The surface covered by this binder was an exposed stretch of beta strand and the helix lying beside it, on an exonuclease from Sphingomonadales. The strand offered backbone hydrogen bonds and several arginines, while the helix presented a histidine, a tryptophan and acidic side chains. The binder was a 72-residue miniprotein. Every structure and outcome described here was predicted by computer, and none was measured at the bench.

Target sequence: MSRLLISVDTEASGPCPLRGDIISFGAVVIEPGLTRCYRSRDMRPTVDAYDPAAYRVVGVTREEHEAFTHTMDECFRHFNAWLEELDSDRLIMVSDNPGFDFQWMNFGFMTTIGSNPLGHSARRIGDMWSGLRRREHETLGWKKLRITAHTHDPLEDALGNAEAYLRMWDYEVGYEEAQAFYGR

Starting binder sequence: SGKYVYVDSGIGVVRYRADLLTDGDMRFIARTFVEYLSEEEFLEFLDENPGISEENKRKLREYYRKFLKEAQ

Predicted complex (target, then binder):
């Protein structure tokens, strides 16, 4: 059974479906070389509700968002087609904040194709990091392993997360160091 | 430079390392371009991407023609 980990980042106009819309997403296959990437086009809104603070983070105005022409349906169907050609038996989503990102991906897949190729859950990088470090509240230390700066472009952000995820697992000297630190 | 191949369908953009294309990657590229490019435009795309090996360009042309027939 082959498995691929997919780093996904989303940008949205609000906290959840019905209170905003997904605007765009980026995805990176977590593998050496970080070669296979997908970036959706920017998608138009489907609801009137939004959070003005979200737009300041994303760097898009409501007026610009309303002018986008692509739909969630076409973007999620196209993304699904890309995922299908990755030749993997199982895809596992990875994210900085899957409580936020997975809800958007699941909503998009479930409302367009009726199933989610990424499954029912996602891995939160910070939780894996805190477990590796054996320090319950140290959930942000993994971010120092990014090479690509955080910019709020969803593909660049997904890429940085993928870099950090790979380096976390290739940290064998640091893995032994972390184990010694945690009293292994 | 030719390091990366970009596939822009108008609804999403995919990036690949030109020297690391898998068979599945090439099927996706060909399927996408059957929907959006004429064969002449597809051949121009291949010429514009020197980082794709000649062997893989041949496979891409084969996939494109195959999927074009299936779509007709």
């Amino acid at each position: 059974m082959s498995r691929l980990l997919i780093s996904v980042d989303t940008e949205a106009s609000g906290p959840c479906p019905l209170r905003g819309d997904i605007i765009s997403f980026g995805a990176v296959v977590i593998e050496p070389g970080l070669t296979r990437c997908y970036r959706s086009r920017d998608m138009r809104p489907t609801v009137d509700a939004y959070d003005p603070a979200a737009y300041r983070v994303v760097g898009v105005t409501r007026e610009e968002h309303e002018a986008f022409t692509h739909t969630m349906d076409e973007c999620f169907r196209h993304f699904n087609a890309w995922l299908e050609e990755l030749d993997s038996d199982r895809l596992i989503m990875v994210s900085d904040n899957p409580g936020f990102d997975f809800q958007w991906m699941n909503f998009g897949f479930m409302t367009t194709i009726g199933s989610n190729p990424l499954g029912h859950s996602a891995r939160r990088i910070g939780d894996m990091w805190s477990g590796l470090r054996r320090r319950e509240h140290e959930t942000l230390g993994w971010k120092k392993l990014r090479i690509t700066a955080h910019t709020h472009d969803p593909l660049e952000d997904a890429l940085g997360n993928a870099e950090a995820y790979l380096r976390m697992w290739d940290y064998e000297v640091g893995y032994e160091e972390a184990q010694a630190f945690y009293g292994r | 430079s030719g390091k990366y191949v970009y596939v822009d369908s108008g609804i999403g953009v995919v990036r690949y390392r030109a020297d690391l294309l898998t068979d599945g990657d090439m099927r996706f590229i060909a399927r996408t371009f059957v929907e959006y490019l004429s064969e002449e435009e597809f051949l121009e795309f291949l010429d514009e991407n020197p980082g794709i090996s000649e062997e893989n360009k041949r496979k891409l042309r084969e996939y494109y023609r195959k999927f074009l027939k299936e779509a007709q």

In the starting model, binder residues Ile11, Val13 and Arg15 paired backbone to backbone with target Arg41, Arg39 and Cys37, laying the binder's second strand along the target's strand. The binder's first helix set Phe28 against the target helix and supplied salt bridges nearby. Each variant was built on, and compared with, the best design up to that point, called the template.

The first variant was L20I+D25Y+F28L. Binder Leu20 had rested on target Thr35, Asp25 had formed a salt bridge with target Arg36, and Phe28 had lain against target His78, Ala81, Trp82 and Glu85. The variant was predicted to bind far more weakly and was discarded. It could not be placed reliably on the target, so there were no new contacts to inspect. Losing a charge pair and a broad aromatic surface together was a plausible cause, though their shares could not be separated.

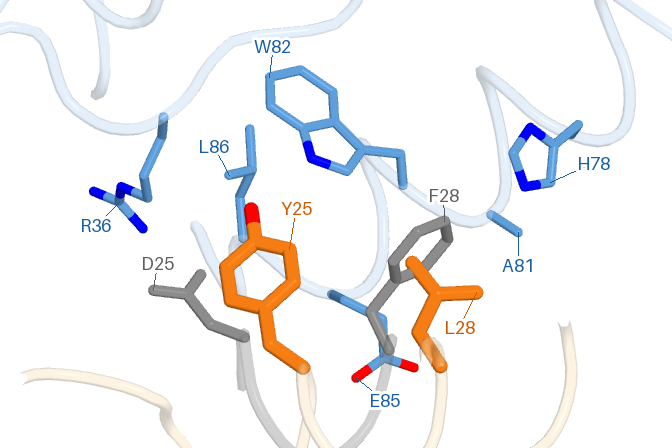
F28L and D25Y near target Arg36, His78, Trp82 and Glu85, with old side chains in gray, new ones in orange and target residues in blue. Dashes in these pictures mark polar contacts in a single prediction; the discussion ignores those that don't recur across predictions.

I11V shortened a binder loop residue that hydrogen-bonded to the backbone of target Arg41 and leaned on target Glu74 and His78. The change was predicted to be neutral, and the template kept isoleucine. Valine made the same contacts, suggesting that the extra carbon contributed little.

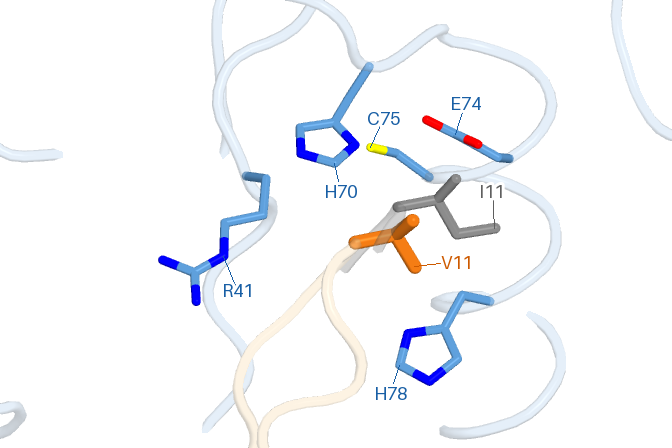
I11V beside target Arg41, Glu74 and His78.

Y16F removed the hydroxyl from binder Tyr16, a second-strand residue lying against target Arg36. This was predicted to destabilize the complex, so tyrosine stayed. Phenylalanine only grazed target Thr35 and Trp82. Binder Asp25 lost its salt bridge to target Arg36 and binder Leu20 loosened from target Thr35, although binder Thr32 gained a hydrogen bond to target His78. The hydroxyl may have helped hold the ring, and with it the surroundings of that arginine, in place.

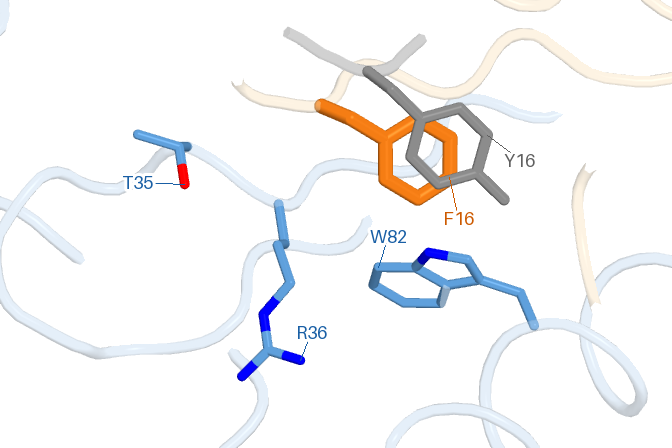
Y16F with target Thr35, Arg36 and Trp82.

D8L+I11M+Y16W+F28H reached across the interface. In the binder's first strand, Asp8 had paired with target Arg41. Binder Ile11 and Phe28 had covered the target helix, and Tyr16 had met target Arg36. The combination was predicted to be strongly deleterious and was dropped. No dependable binding arrangement emerged. Removing a salt bridge while reshaping three packing side chains may have been too much, but no single change could be blamed.

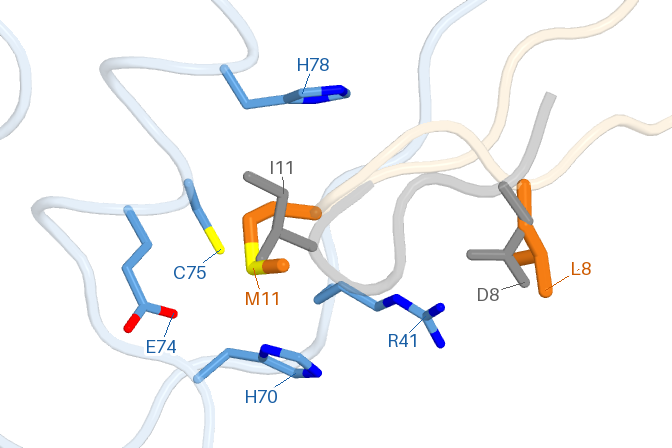
I11M and D8L near target Arg41, His70, Glu74 and His78.

G12Q added a side chain in the binder's second strand, where Gly12 had lightly brushed target Tyr38, Arg39, Ser40, Arg41 and His78. Much weaker binding was predicted, and glycine was retained. The model found no convincing position for the variant. Glycine lets a backbone approach its partner very closely, and there was probably no room for glutamine.

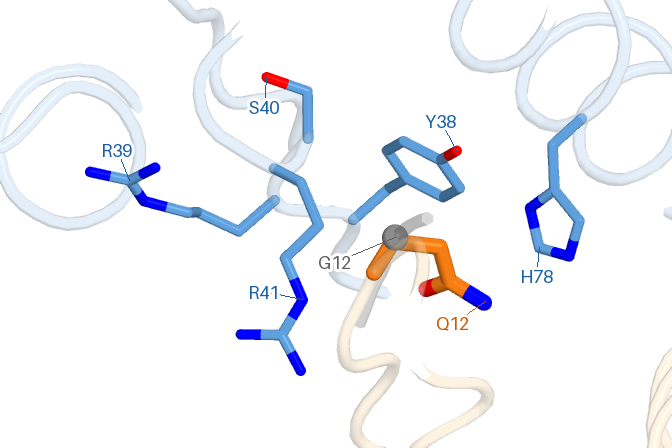
G12Q among target Tyr38, Arg39, Ser40, Arg41 and His78.

Farther along that strand, R17Q replaced a binder arginine that rested on target Thr35. This variant was predicted to bind more tightly and became the template. Glutamine kept the same contact, while binder Asp25 retained its salt bridge to target Arg36 but no longer packed against it. Less positive charge beside an arginine-rich strand might have helped in this background, but the contacts did not explain the gain.

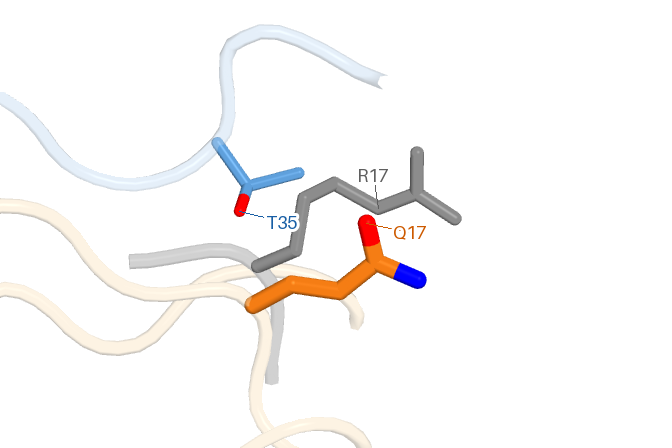
R17Q next to target Thr35.

G12I put a branched hydrophobic residue where binder Gly12 skimmed the target strand. It was predicted to destabilize the complex severely and was not kept. As with glutamine, no trustworthy complex was obtained. That a polar and a nonpolar side chain fared alike pointed to a shortage of space.

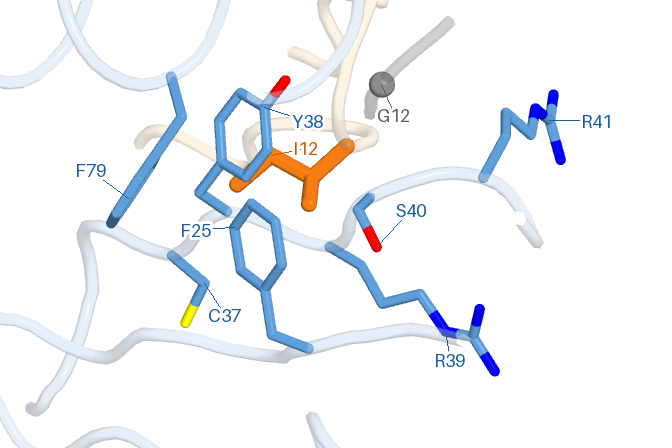
G12I, overlaid on the earlier design's pose, near target Phe25, Tyr38, Ser40 and Phe79.

I11V+Q17N+F28N shortened three binder residues: Ile11 on target Glu74 and His78, Gln17 on target Thr35, and Phe28 on the target helix around Trp82. The variant was predicted to bind far more weakly and was set aside. Its placement was too uncertain to read contacts from. Because I11V alone had been neutral, suspicion fell on the other changes, especially the exchange of a large phenyl ring for a small polar amide.

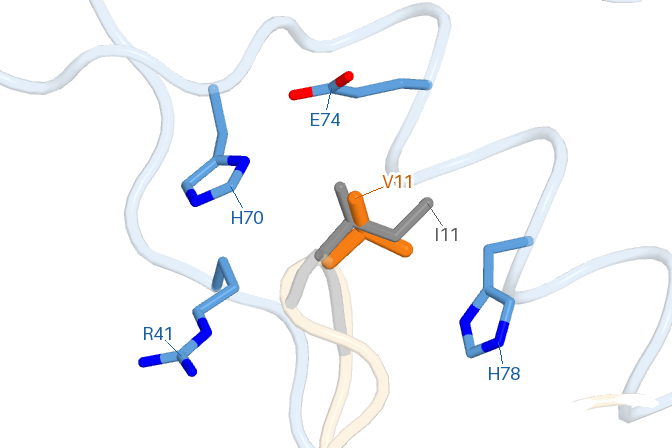
I11V with target Arg41, His70, Glu74 and His78.

V14L enlarged a second-strand binder residue nestled against target Tyr38 and Trp82. The predicted effect was neutral, and valine remained. Leucine held on to Tyr38 but not Trp82. Binder Ser9 let go of target His78, binder Thr32 and Tyr36 engaged it, and binder Ile11 reached target His70. These gains and losses seemed to cancel.

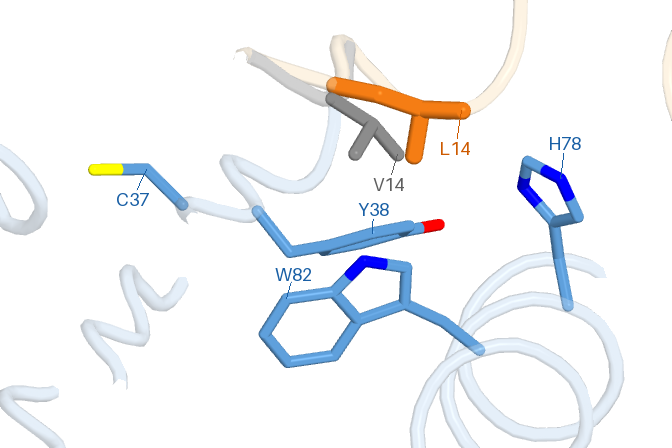
V14L beside target Tyr38, His78 and Trp82.

D8H+D25E+Y36Q altered binder Asp8 and Asp25, the salt-bridge partners of target Arg41 and Arg36, along with Tyr36, a first-helix residue with no lasting target contact. The set was predicted to be highly deleterious, leaving the template unchanged. No clear binding mode was found. Histidine would give up a negative charge and glutamate would move one outward, so disturbed charge pairing was one possible reason.

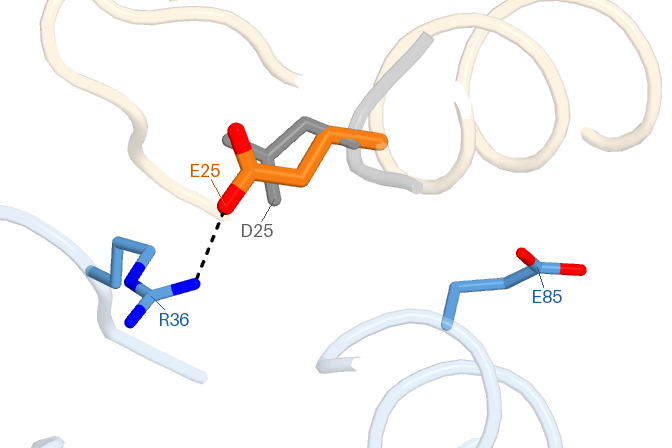
D25E with target Arg36 and Glu85.

Next came V13I+Q17R+G24N. Binder Val13 had bonded through its backbone to target Arg39, Gln17 had touched target Thr35, and Gly24 in the first helix had just reached target Glu85 and Asp87. Binding was predicted to be much weaker, and the variant was rejected. It yielded no reliable interface. Arginine at position 17 had been compatible with the starting complex, so added bulk at 13 or 24 was the likelier source of so large a loss.

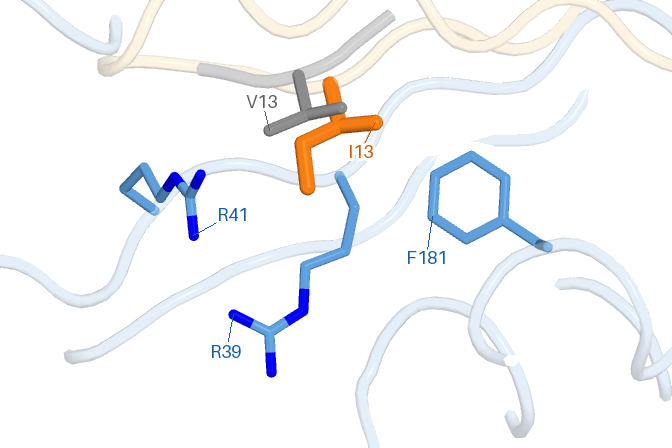
V13I near target Arg39, Arg41 and Phe181.

S1G+Q17R+L20E+Y36H changed two binder residues near target Thr35, with Gln17 resting on it and Leu20 only grazing it. Neither Ser1 nor Tyr36 of the binder had a steady partner on the target. The combination was predicted to stabilize the complex and became the template. The restored Arg17 lay against target Thr35, now joined by binder Tyr4, while Glu20 stayed at the fringe. Binder His36 brushed target His78, whose hydrogen bond passed from binder Ser9 to Thr32. Glu20 may have offset the returning positive charge, but no change was isolated. Evidently glutamine at 17 was not essential.

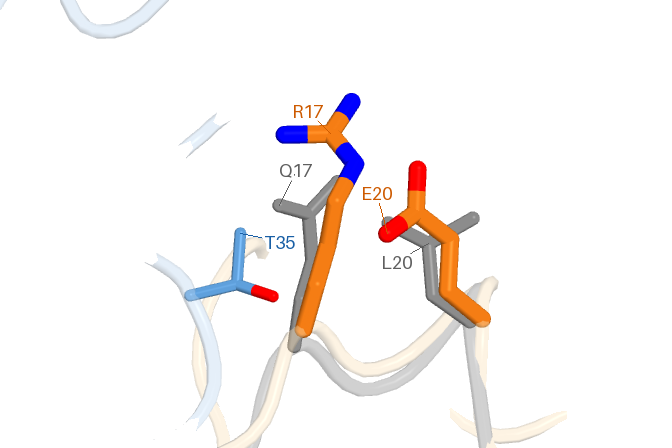
Q17R and L20E around target Thr35.

G1S+G10P+S38T lay entirely in binder loops. Gly10 had made a backbone hydrogen bond to target His70, whereas Gly1 and Ser38 had no persistent contacts. The variant was predicted to bind far more weakly and was not carried forward. Pro10 nevertheless kept that bond, and binder Ser9 gained a backbone hydrogen bond to target Arg41, so the contacts did not account for the loss. Proline may have strained a turn that suited flexible glycine, although it was not tested alone.

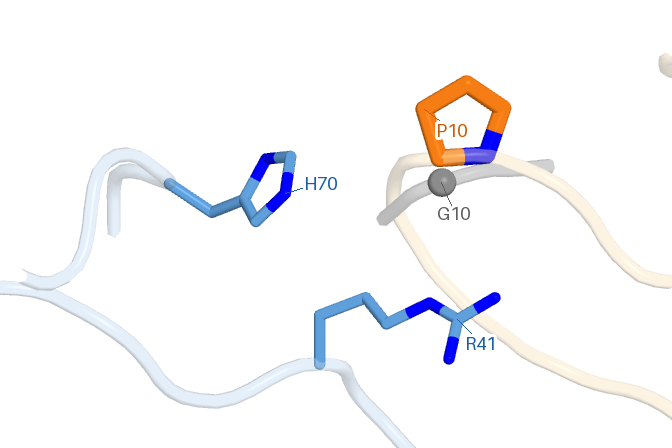
G10P beside target Arg41 and His70.

V13I+G24N+R27K revisited binder Val13, paired with target Arg39, and Gly24, at the edge of target Glu85 and Asp87. Binder Arg27 had formed salt bridges with both of those acids. A large destabilization was predicted, and the template stood. Ile13 kept its backbone bond and added contact with target Arg41, and Asn24 pressed against target Glu85, but Lys27 scarcely reached Glu85 and made neither salt bridge. Arginine's broad guanidinium group probably spanned the acids better than lysine could. However, V13I and G24N had also appeared in an earlier deleterious variant, so R27K could not take all the blame.

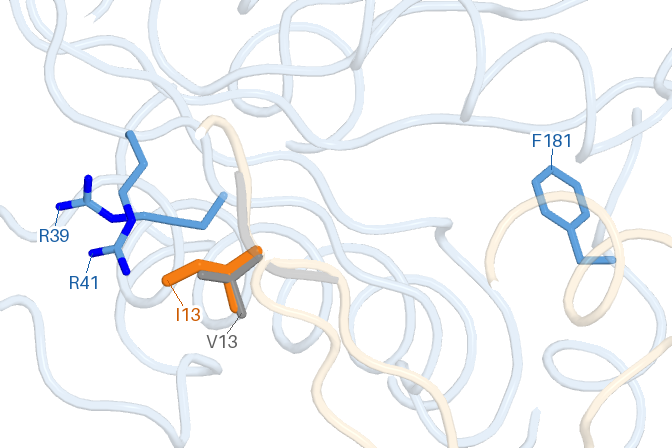
V13I with target Arg39, Arg41 and Phe181.

In R15N+F28Q+H36F, the outgoing binder Arg15 had hydrogen-bonded to the backbone of target Leu34 and Thr35, and had paired with and lain across target Cys37. Binder Phe28 had covered the target helix, and His36 had lightly touched target His78. These changes were predicted to be strongly deleterious and were discarded. The model could not settle on a bound position. Asparagine was probably too short to replace arginine's side-chain bonds, and glutamine lacked phenylalanine's flat hydrophobic face; either might have mattered.

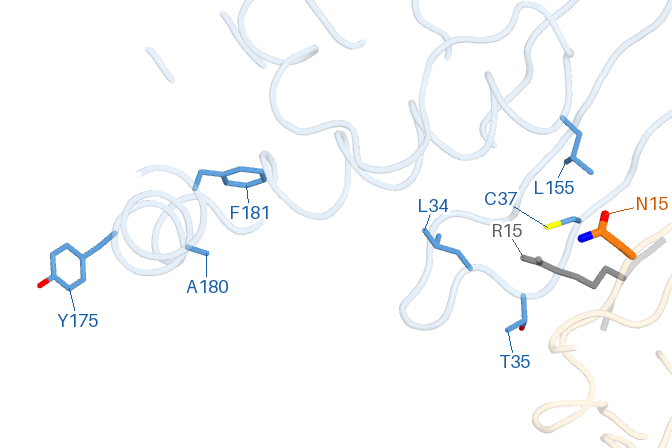
R15N near target Leu34, Thr35 and Cys37.

K3R+D47E+Y63F made conservative changes near the binder's N-terminus and in its second and third helices, at residues with no stable target contact. The variant was predicted to bind more tightly and became the template. None of the new side chains engaged the target steadily either, so the contacts offered no explanation. An effect on the binder's own fold was possible.

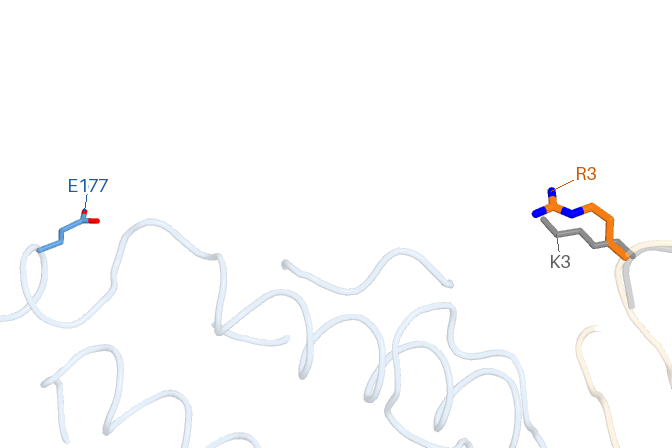
K3R shown with target Glu177.

That variant was the best design overall. It differed from the start by S1G+K3R+L20E+Y36H+D47E+Y63F and was predicted to bind far more tightly, through a confidently modelled interface.

Final binder sequence: GGRYVYVDSGIGVVRYRADELTDGDMRFIARTFVEHLSEEEFLEFLEENPGISEENKRKLREFYRKFLKEAQ

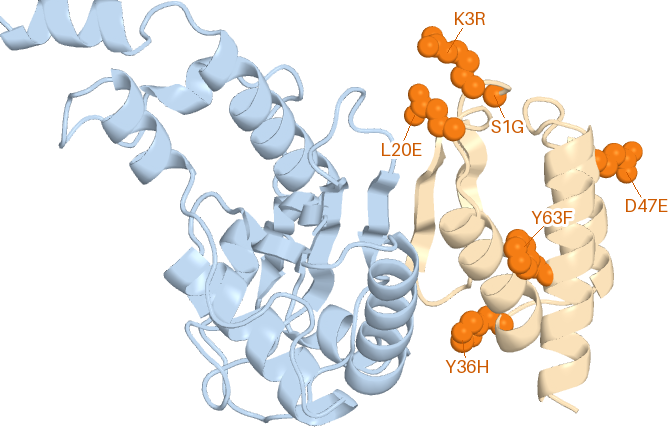
The whole final complex, with the target in pale blue, the binder in pale orange and side chains that differ from the start as orange spheres.

For this target, the predictions favored a binder strand paired closely with the target's, through the backbones of binder positions 11, 13 and 15. They favored glycine at 12, probably glycine at 10, and modest aliphatic side chains at 11 (isoleucine or valine) and 14 (valine or leucine). Tyrosine was preferred to phenylalanine at 16, where in the final model it lay against target Arg36 and hydrogen-bonded to target Trp82. Binder Arg15 reached the target backbone, Phe28 covered the target helix, and Thr32 bonded to target His78. Complementary charges ringed this core, with binder Asp8 and Asp25 facing target Arg41 and Arg36, and binder Arg27 facing target Glu85 and Asp87.

The clearest things to avoid were a bulky side chain at binder position 12 and loss of the Tyr16 hydroxyl. Combined changes also argued, less directly, against replacing Phe28 or Arg15, disturbing the salt bridges, placing proline at 10, or enlarging 13 and 24 together. The predicted gains came from changes at the rim of the interface or away from it, with the core residues left intact.